Scientist: The target is the aspartate--tRNA ligase of Coniochaeta: MAIAADFQRVYEVGPVFYFKNSGSDECLAEYIGLDLEMTLSYSYNELMQVVCGLLKDIFATVQSMRGLQILRQRQPSVDLVWPDKLPIVHFGDALQMLRKDGFDAEDKDLSAQDEKRLGELVKERYESDCYVLDRLPACAQPFYMQKCVEDLAWTNSFDVFVRGQRIGSGGQRIHEPQELRMSMRNTGMSEDDVEEYLIGFDLGIPPHGGASLDLDRLVAALLQLEDHCYLLPTISGLR
The starting nanobody, numbered sequentially along its chain, is: QVQLVESGGGLVQPGRSLRLSCAASGYTSSFRYLAWYRQAPGKQRELVASIDIFRKTFYADSVKGRFTISRDNGKNTVYLQMNSLKPEDTAVYYCNVGNGVYWGQGTQVTVSS

The two are predicted to dock like this:
Amino acid sequence: MAIAADFQRVYEVGPVFYFKNSGSDECLAEYIGLDLEMTLSYSYNELMQVVCGLLKDIFATVQSMRGLQILRQRQPSVDLVWPDKLPIVHFGDALQMLRKDGFDAEDKDLSAQDEKRLGELVKERYESDCYVLDRLPACAQPFYMQKCVEDLAWTNSFDVFVRGQRIGSGGQRIHEPQELRMSMRNTGMSEDDVEEYLIGFDLGIPPHGGASLDLDRLVAALLQLEDHCYLLPTISGLR
Amino acid sequence: QVQLVESGGGLVQPGRSLRLSCAASGYTSSFRYLAWYRQAPGKQRELVASIDIFRKTFYADSVKGRFTISRDNGKNTVYLQMNSLKPEDTAVYYCNVGNGVYWGQGTQVTVSS
């Protein structure tokens, strides 16, 4: 990991390949992803601010491009609207918003329908097409995600939404070696086969976090497309 | 009630391949985190591989380059392609979601001559 090698901020942009079943056929799909890792001086809010700043720059740039006007002749869409400070909504508050709207949202995760409705509610309340959902439930996060000091049921993690589409996720990672080992033990897993992973923590990796953005989903949300998961023709029978 | 069903295990010779799959049912949203664990006789359960909803992966040291985890987010299904199998890979393989909240019953993988 580049942070363990003393780089303060690193990112990568590139294709991510995966297999997806579509009807009776398995297909190869890809998307362009942005991955970010950085050290944290104070809190995971630093990471969210970097991601929010990046997103606002992307929105402004794309919406000023002449190519967008040409695309909109074939795929009608309206401009994204966002305030200078993107809304950050705690998961617990989001549940309350959905339940007051009559949705039976689970306190462990949101369904795709919940996410769509939440996007509408956030747009109504904050006049923003984009928002951050943070303090995600610990039971939905990997073992290495930093839990909130104030309440261990939540994590220092977040999702990013544009028009009700989850286009990114991130959070603060556990950096203290004993805390990381405790988290592994609490999930019933062995330390034996992850020595390369653990060495960096024993050597004193600083507080750090990362985020991943699906840039294809971001573009699909900007263009108001329903099926944004495919960039390439499907290859049936890939074996 | 979430149910996890693993399949694809069996007995194979060293150097051969297996593909495991795990389907989650009783849940309508995509999990942010899916994983394969394994437990050999007399050992603690250990993480083999994990994948998040953006398909970022993590692999145990002993399986890097040989195993590939993948997922289908629309069906909450996770796969493990296991190539170049070794006797040391012999274990019961478990599907896990929700950071240890939900476990499958496991599928046996045996690699022997």

Colleague: Every structure and binding outcome here is computed, not measured.

Scientist: If we made p.Gly98Leu in CDR3, would the binder lose grip?

Colleague: No, its predicted grip stays about the same. Glycine only grazes the target's Cys139, while leucine rests against Asp109 and Ala140. The added contact brings no clear benefit, so Gly98 stays.

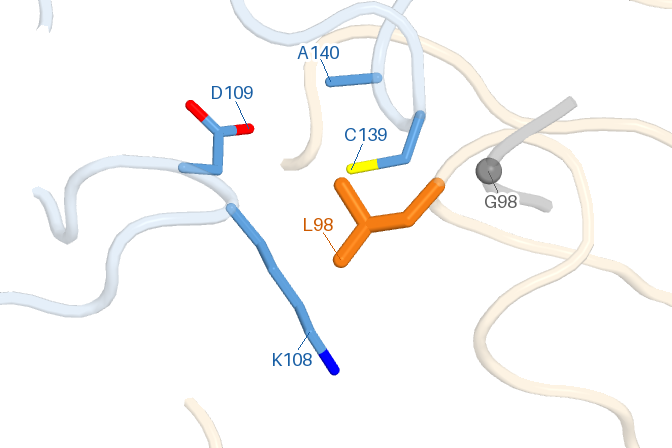
Position 98 in p.Gly98Leu, with the old residue gray, the new one orange, and target residues including Asp109, Cys139 and Ala140 blue. Here and below, any dashes link polar atoms that lie close in one sampled model; the text counts only contacts that most of the models share.

Scientist: Should p.Lys56Arg in CDR2 be considered a downgrade from the starting design?

Colleague: Yes, a predicted downgrade. Lysine forms a salt bridge with the target's Asp35, despite the positive Arg173 nearby. Arginine loses that bridge and keeps the like-charge neighbour, which may explain the decline.

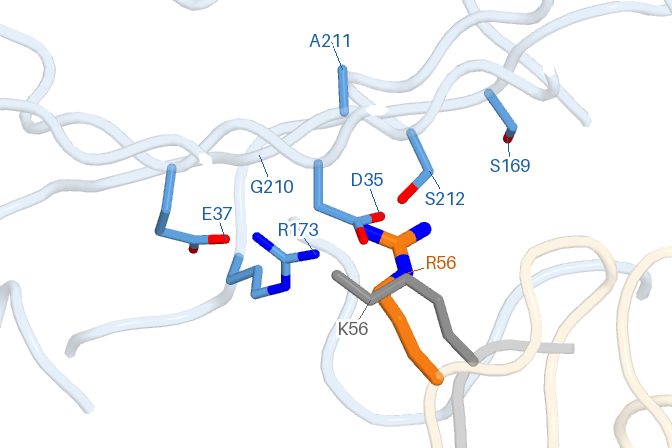
The p.Lys56Arg site, with target Asp35 and Arg173.

Scientist: Is p.Arg32Tyr in CDR1 neutral for binding?

Colleague: No, it is predicted to be very detrimental. Arginine makes salt bridges with the target's Asp109 and Asp159 and lies against Leu136 and Arg166. The mutant has no reliable binding arrangement, so I can only infer that a large, uncharged ring fits poorly here.

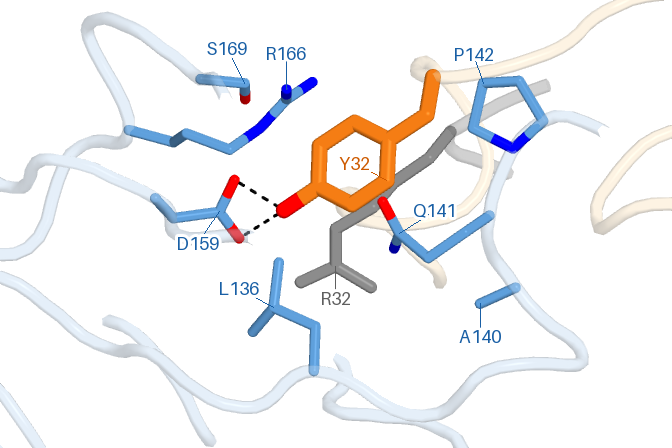
The p.Arg32Tyr site, with target Leu136, Asp159 and Arg166.

Scientist: Does p.Gly100Gln in CDR3 impair binding?

Colleague: No, it improves predicted binding and becomes the best design so far. Glycine has no lasting contact, whereas glutamine's long side chain hydrogen-bonds to the backbone of the target's Asn186 and lies against Thr187. The binder's Leu47 also gains a backbone hydrogen bond with target Gly188, so that whole stretch seems better secured.

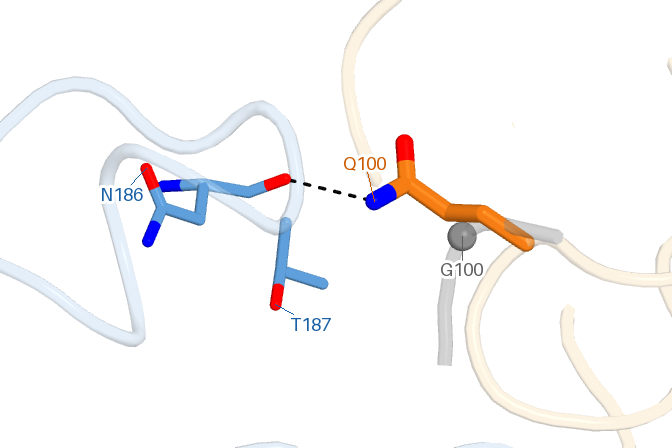
The p.Gly100Gln site, with target Asn186 and Thr187.

Scientist: Is adding p.Arg32His likely to make the binder stickier?

Colleague: Yes, it is predicted to be stickier, and we carry it forward. Histidine gives up arginine's salt bridges but sits against the target's Asp159 and hydrogen-bonds to it. It also removes a positive charge from beside the target's Arg166, which plausibly offsets the loss.

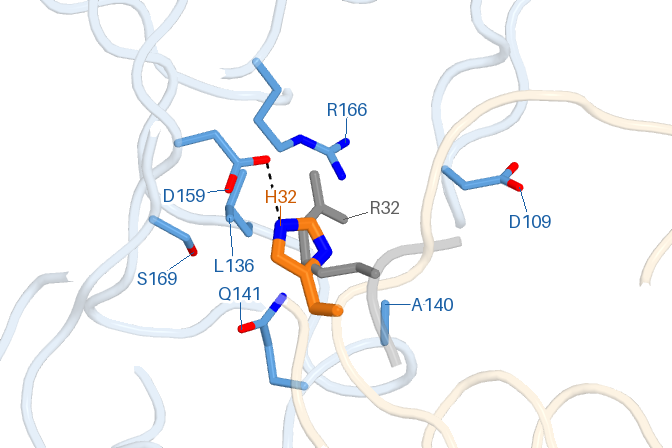
The p.Arg32His site, with target Asp109, Asp159 and Arg166.

Scientist: Would p.Ser30Arg, also in CDR1, loosen the grip?

Colleague: Yes, the modelled grip loosens. Serine has no persistent partner, and arginine reaches the target's Asp109 without forming a salt bridge. Meanwhile, the binder's Asn99 loses hydrogen bonds to target Cys139 and Thr187, perhaps costing more than the new contact gives.

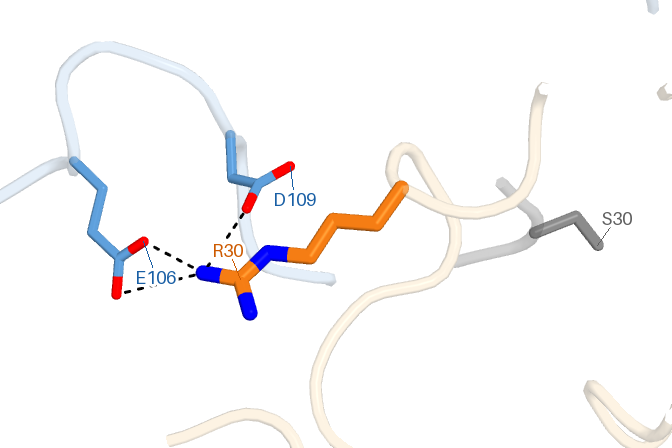
The p.Ser30Arg site, with the old binder overlaid on the new pose beside target Glu106 and Asp109.

Scientist: Is p.Phe58Leu in CDR2 a step down from the best design so far?

Colleague: Yes, a large one in the predictions. Phenylalanine nestles against the target's Phe143, Met189 and Tyr197. Leucine keeps the aromatic partners but trades Met189 for Val194, and the binder's Tyr37 and Leu47 lose hydrogen bonds to target Thr187 and Gly188. This hydrophobic patch seems to suit a broad ring better.

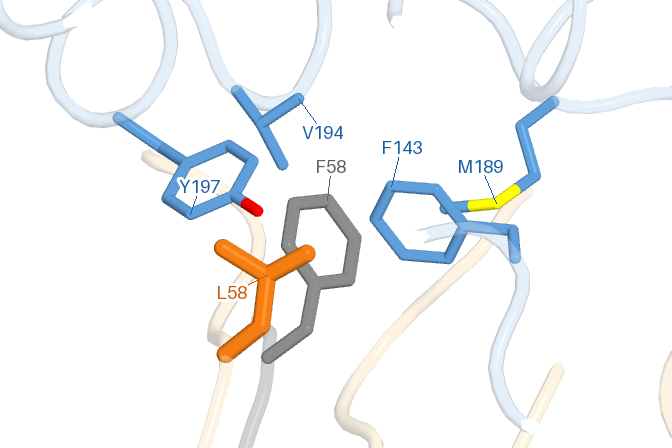
The p.Phe58Leu site, with target Phe143, Met189, Val194 and Tyr197.

Scientist: As far as binding goes, is p.Gln100His a neutral change?

Colleague: No, predicted binding suffers badly. Histidine still touches the target's Thr187, but its hydrogen bond goes to that residue's backbone instead of Asn186's. The binder's Asn99 also loses its bonds to target Cys139 and Thr187. Glutamine's reach and flexibility may be what lets both CDR3 residues engage.

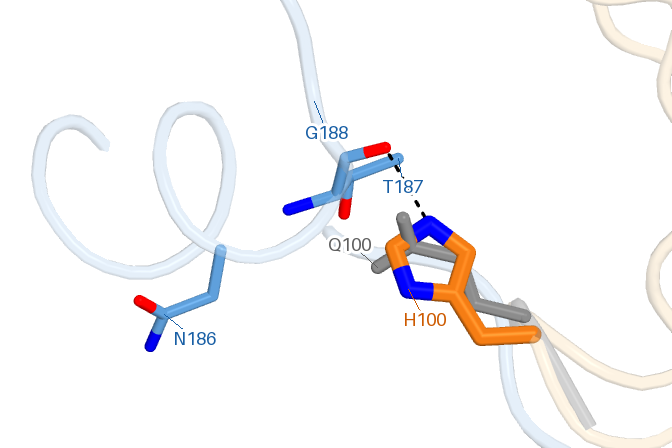
The p.Gln100His site, with target Asn186, Thr187 and Gly188.

Scientist: Does p.His32Asn weaken binding?

Colleague: No, predicted binding is left intact. Asparagine keeps the hydrogen bond to the target's Asp159 and adds one to Arg166, though it loses histidine's snug contact with Asp159. Either compact polar residue appears to serve, and His32 stays.

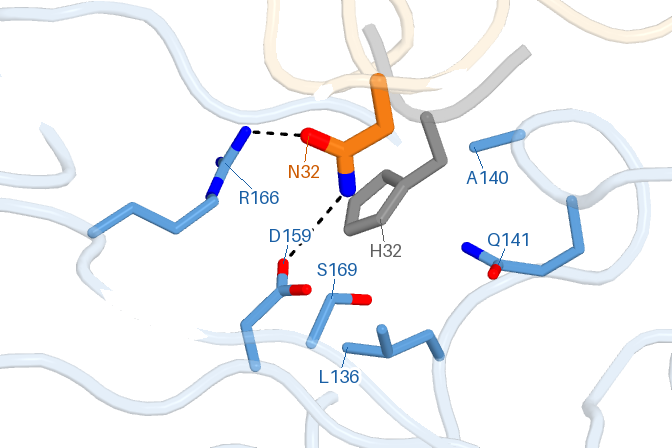
The p.His32Asn site, with target Asp159 and Arg166.

Scientist: Is p.Ser29Met in CDR1 likely to add stickiness?

Colleague: No, the mutant is expected to be far less sticky. Serine touches the target's Leu110 and hydrogen-bonds to Glu115, while methionine finds no stable partner. The binder shifts, and its His32 loses the bond to target Asp159. A small hydroxyl side chain probably helps seat this loop.

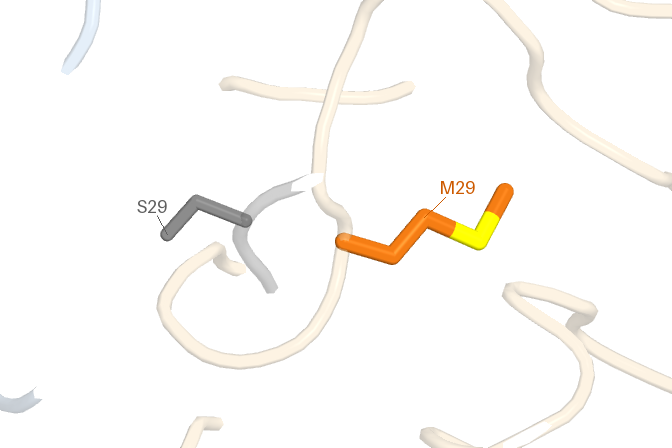
The p.Ser29Met site, with the old binder overlaid on the new pose and no target residue near enough to draw.

Scientist: With p.Phe54His in CDR2, would the binder lose grip?

Colleague: Yes, its predicted grip loosens drastically. Phenylalanine lies over the target's Gly168, Ser169 and Ser212, but with histidine no trustworthy complex emerges. Small residues leave the strand surface accessible, and a nonpolar side chain may cover it better than a polar ring that must shed water.

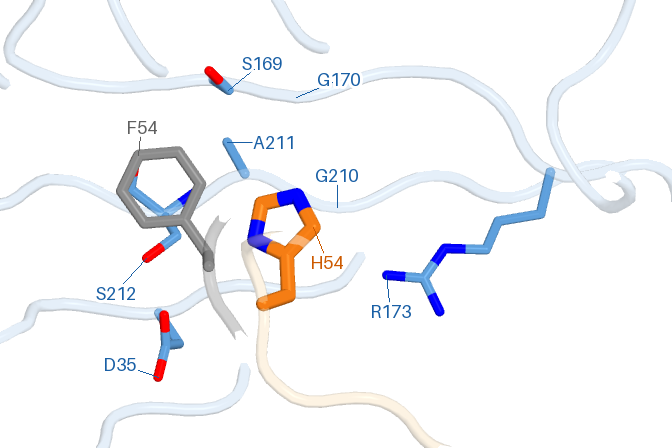
The p.Phe54His site, with target Ser169, Gly170, Ala211 and Ser212.

Scientist: Should we count p.Lys56Asp as a downgrade?

Colleague: Yes, a severe predicted downgrade. In the best design so far, lysine leans on the target's Tyr144, near Arg173. Aspartate keeps the Tyr144 contact, adds a hydrogen bond to it, and forms a salt bridge with Arg173. That looks favorable, so the contacts don't explain the result.

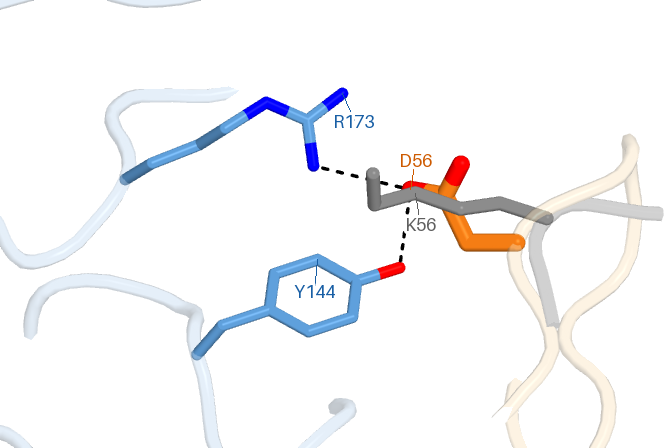
The p.Lys56Asp site, with target Tyr144 and Arg173.

Scientist: Is p.Phe31Trp in CDR1 neutral?

Colleague: No, it is predicted to be beneficial, and becomes the best design so far. Neither ring keeps a consistent contact with the target, so the gain is unexplained. Tryptophan might support the loop's shape, but that is a guess.

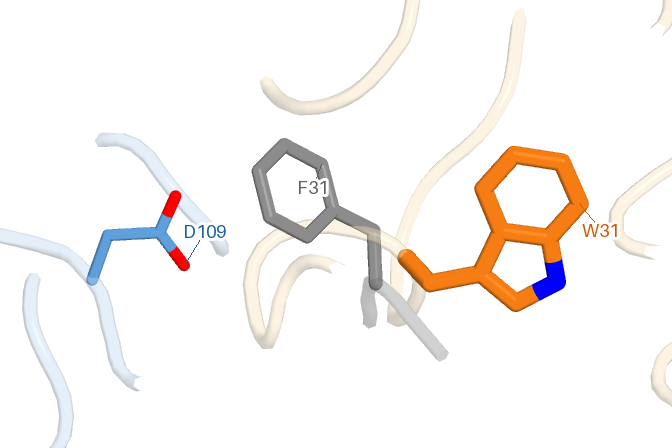
The p.Phe31Trp site, with target Asp109.

Scientist: Does p.Gln100Ser impair binding?

Colleague: Yes, predicted binding is heavily impaired. Serine is polar but apparently too short to reproduce glutamine's contacts with the target's Asn186 and Thr187. The backbone bond between binder Leu47 and target Gly188 disappears too.

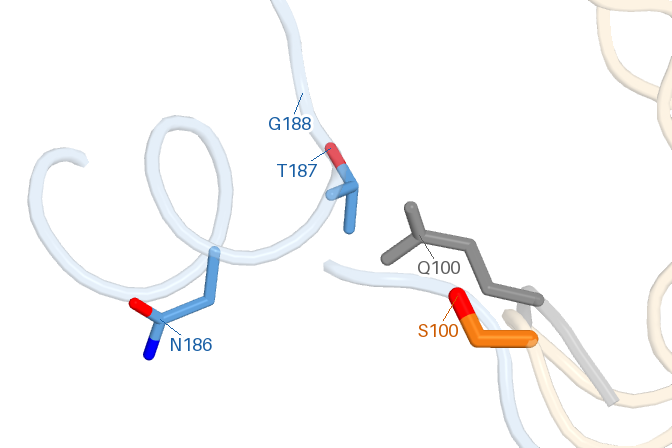
The p.Gln100Ser site, with target Asn186, Thr187 and Gly188.

Scientist: Is going back to glycine, with p.Gln100Gly, likely to make it stickier?

Colleague: No, much less sticky by prediction. Without a side chain, the contacts with the target's Asn186 and Thr187 vanish, and binder Leu47 again loses its bond to target Gly188. Glutamine evidently still matters alongside the later replacements.

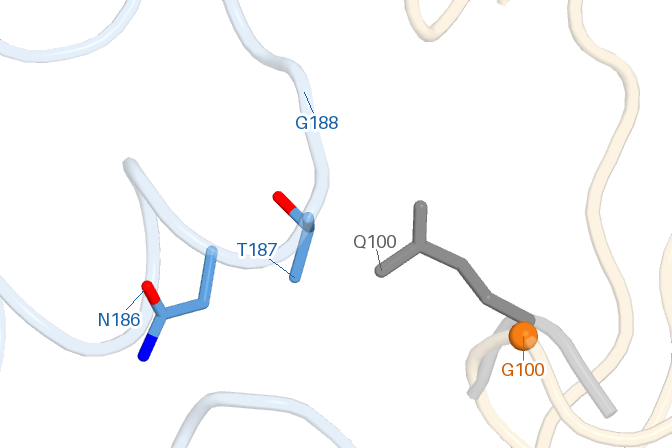
The p.Gln100Gly site, with target Asn186, Thr187 and Gly188.

Scientist: If we made p.Phe54Met, would the grip weaken?

Colleague: No, the computed grip tightens, and we keep this replacement. Methionine covers the same target residues that phenylalanine does at this stage: Ser169, Gly170, Ala211 and Ser212. The partners alone don't explain the gain, but a flexible chain may fit them more closely while staying nonpolar, unlike histidine.

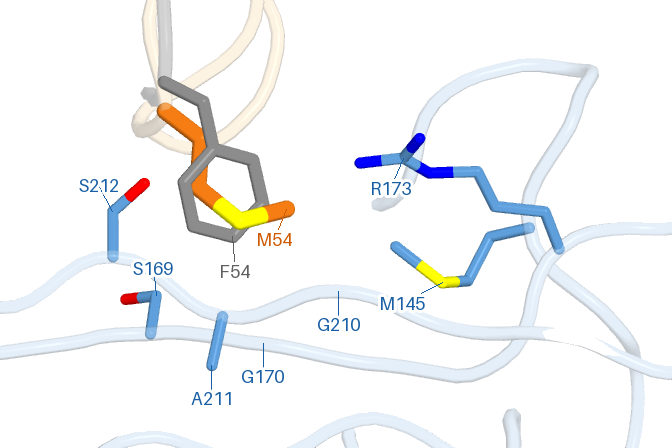
The p.Phe54Met site, with target Ser169, Gly170, Ala211 and Ser212.

Scientist: Would p.His32Tyr be a downgrade from the best design so far?

Colleague: Yes, a large predicted downgrade. Tyrosine loses histidine's hold on the target's Asp159 and merely brushes Ala140 and Arg166, while binder Ser29 slips off target Leu110. Arginine, histidine and asparagine all engage Asp159, so tyrosine's long, rigid shape may be the obstacle.

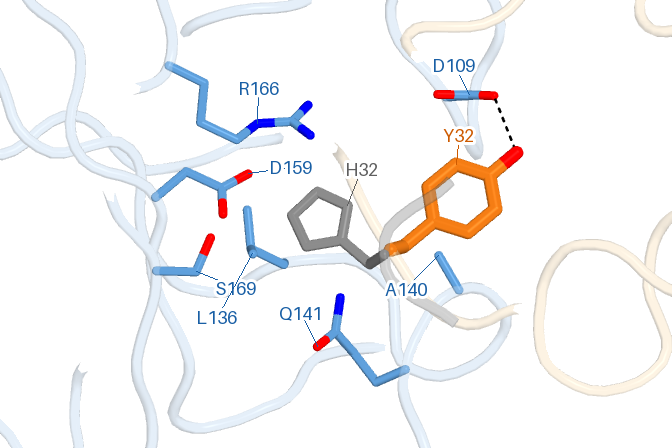
The p.His32Tyr site, with target Ala140, Asp159 and Arg166.

Scientist: Which design is best overall?

Colleague: The one combining p.Phe31Trp, p.Arg32His, p.Phe54Met and p.Gly100Gln. It is predicted to bind far better than the starting nanobody, with a confidently modelled interface.
Its sequence is: QVQLVESGGGLVQPGRSLRLSCAASGYTSSWHYLAWYRQAPGKQRELVASIDIMRKTFYADSVKGRFTISRDNGKNTVYLQMNSLKPEDTAVYYCNVGNQVYWGQGTQVTVSS

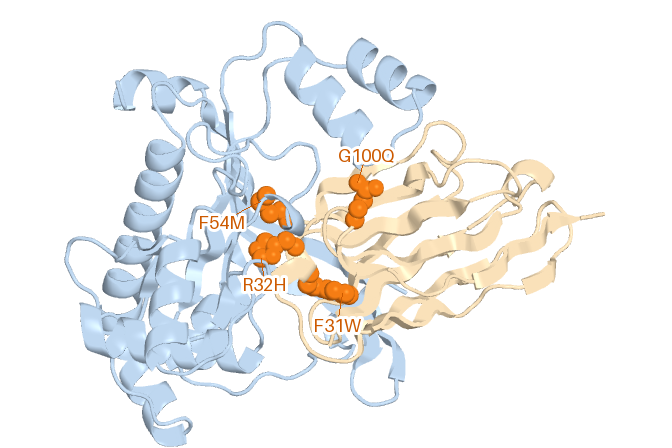
The whole final complex, with the target pale blue, the binder pale orange, and side chains that differ from the start as orange spheres.

Scientist: What does this target want from a binder?

Colleague: In CDR1, the predictions favor a small polar Ser29, which ends up against the target's Asp109 and Leu110, and a compact histidine or asparagine at 32 that hydrogen-bonds to target Asp159. They also prefer Trp31, for unclear reasons.

In CDR2, they favor nonpolar, flexible Met54 over the target's Ser169, Gly170, Ala211 and Ser212, and aromatic Phe58 against target Phe143, Met189 and Tyr197. Lysine remains the best residue tried at 56.

In CDR3, they favor Gln100 reaching the target's Asn186 backbone, with binder Asn99 bonded to target Cys139 and Thr187, and framework Leu47 bonded to target Gly188.

They argue against methionine at binder position 29, arginine at 30, tyrosine at 32, histidine at 54, arginine or aspartate at 56, leucine at 58, and glycine, serine or histidine at 100. An extra contact, even a salt bridge, is not enough by itself to improve predicted binding.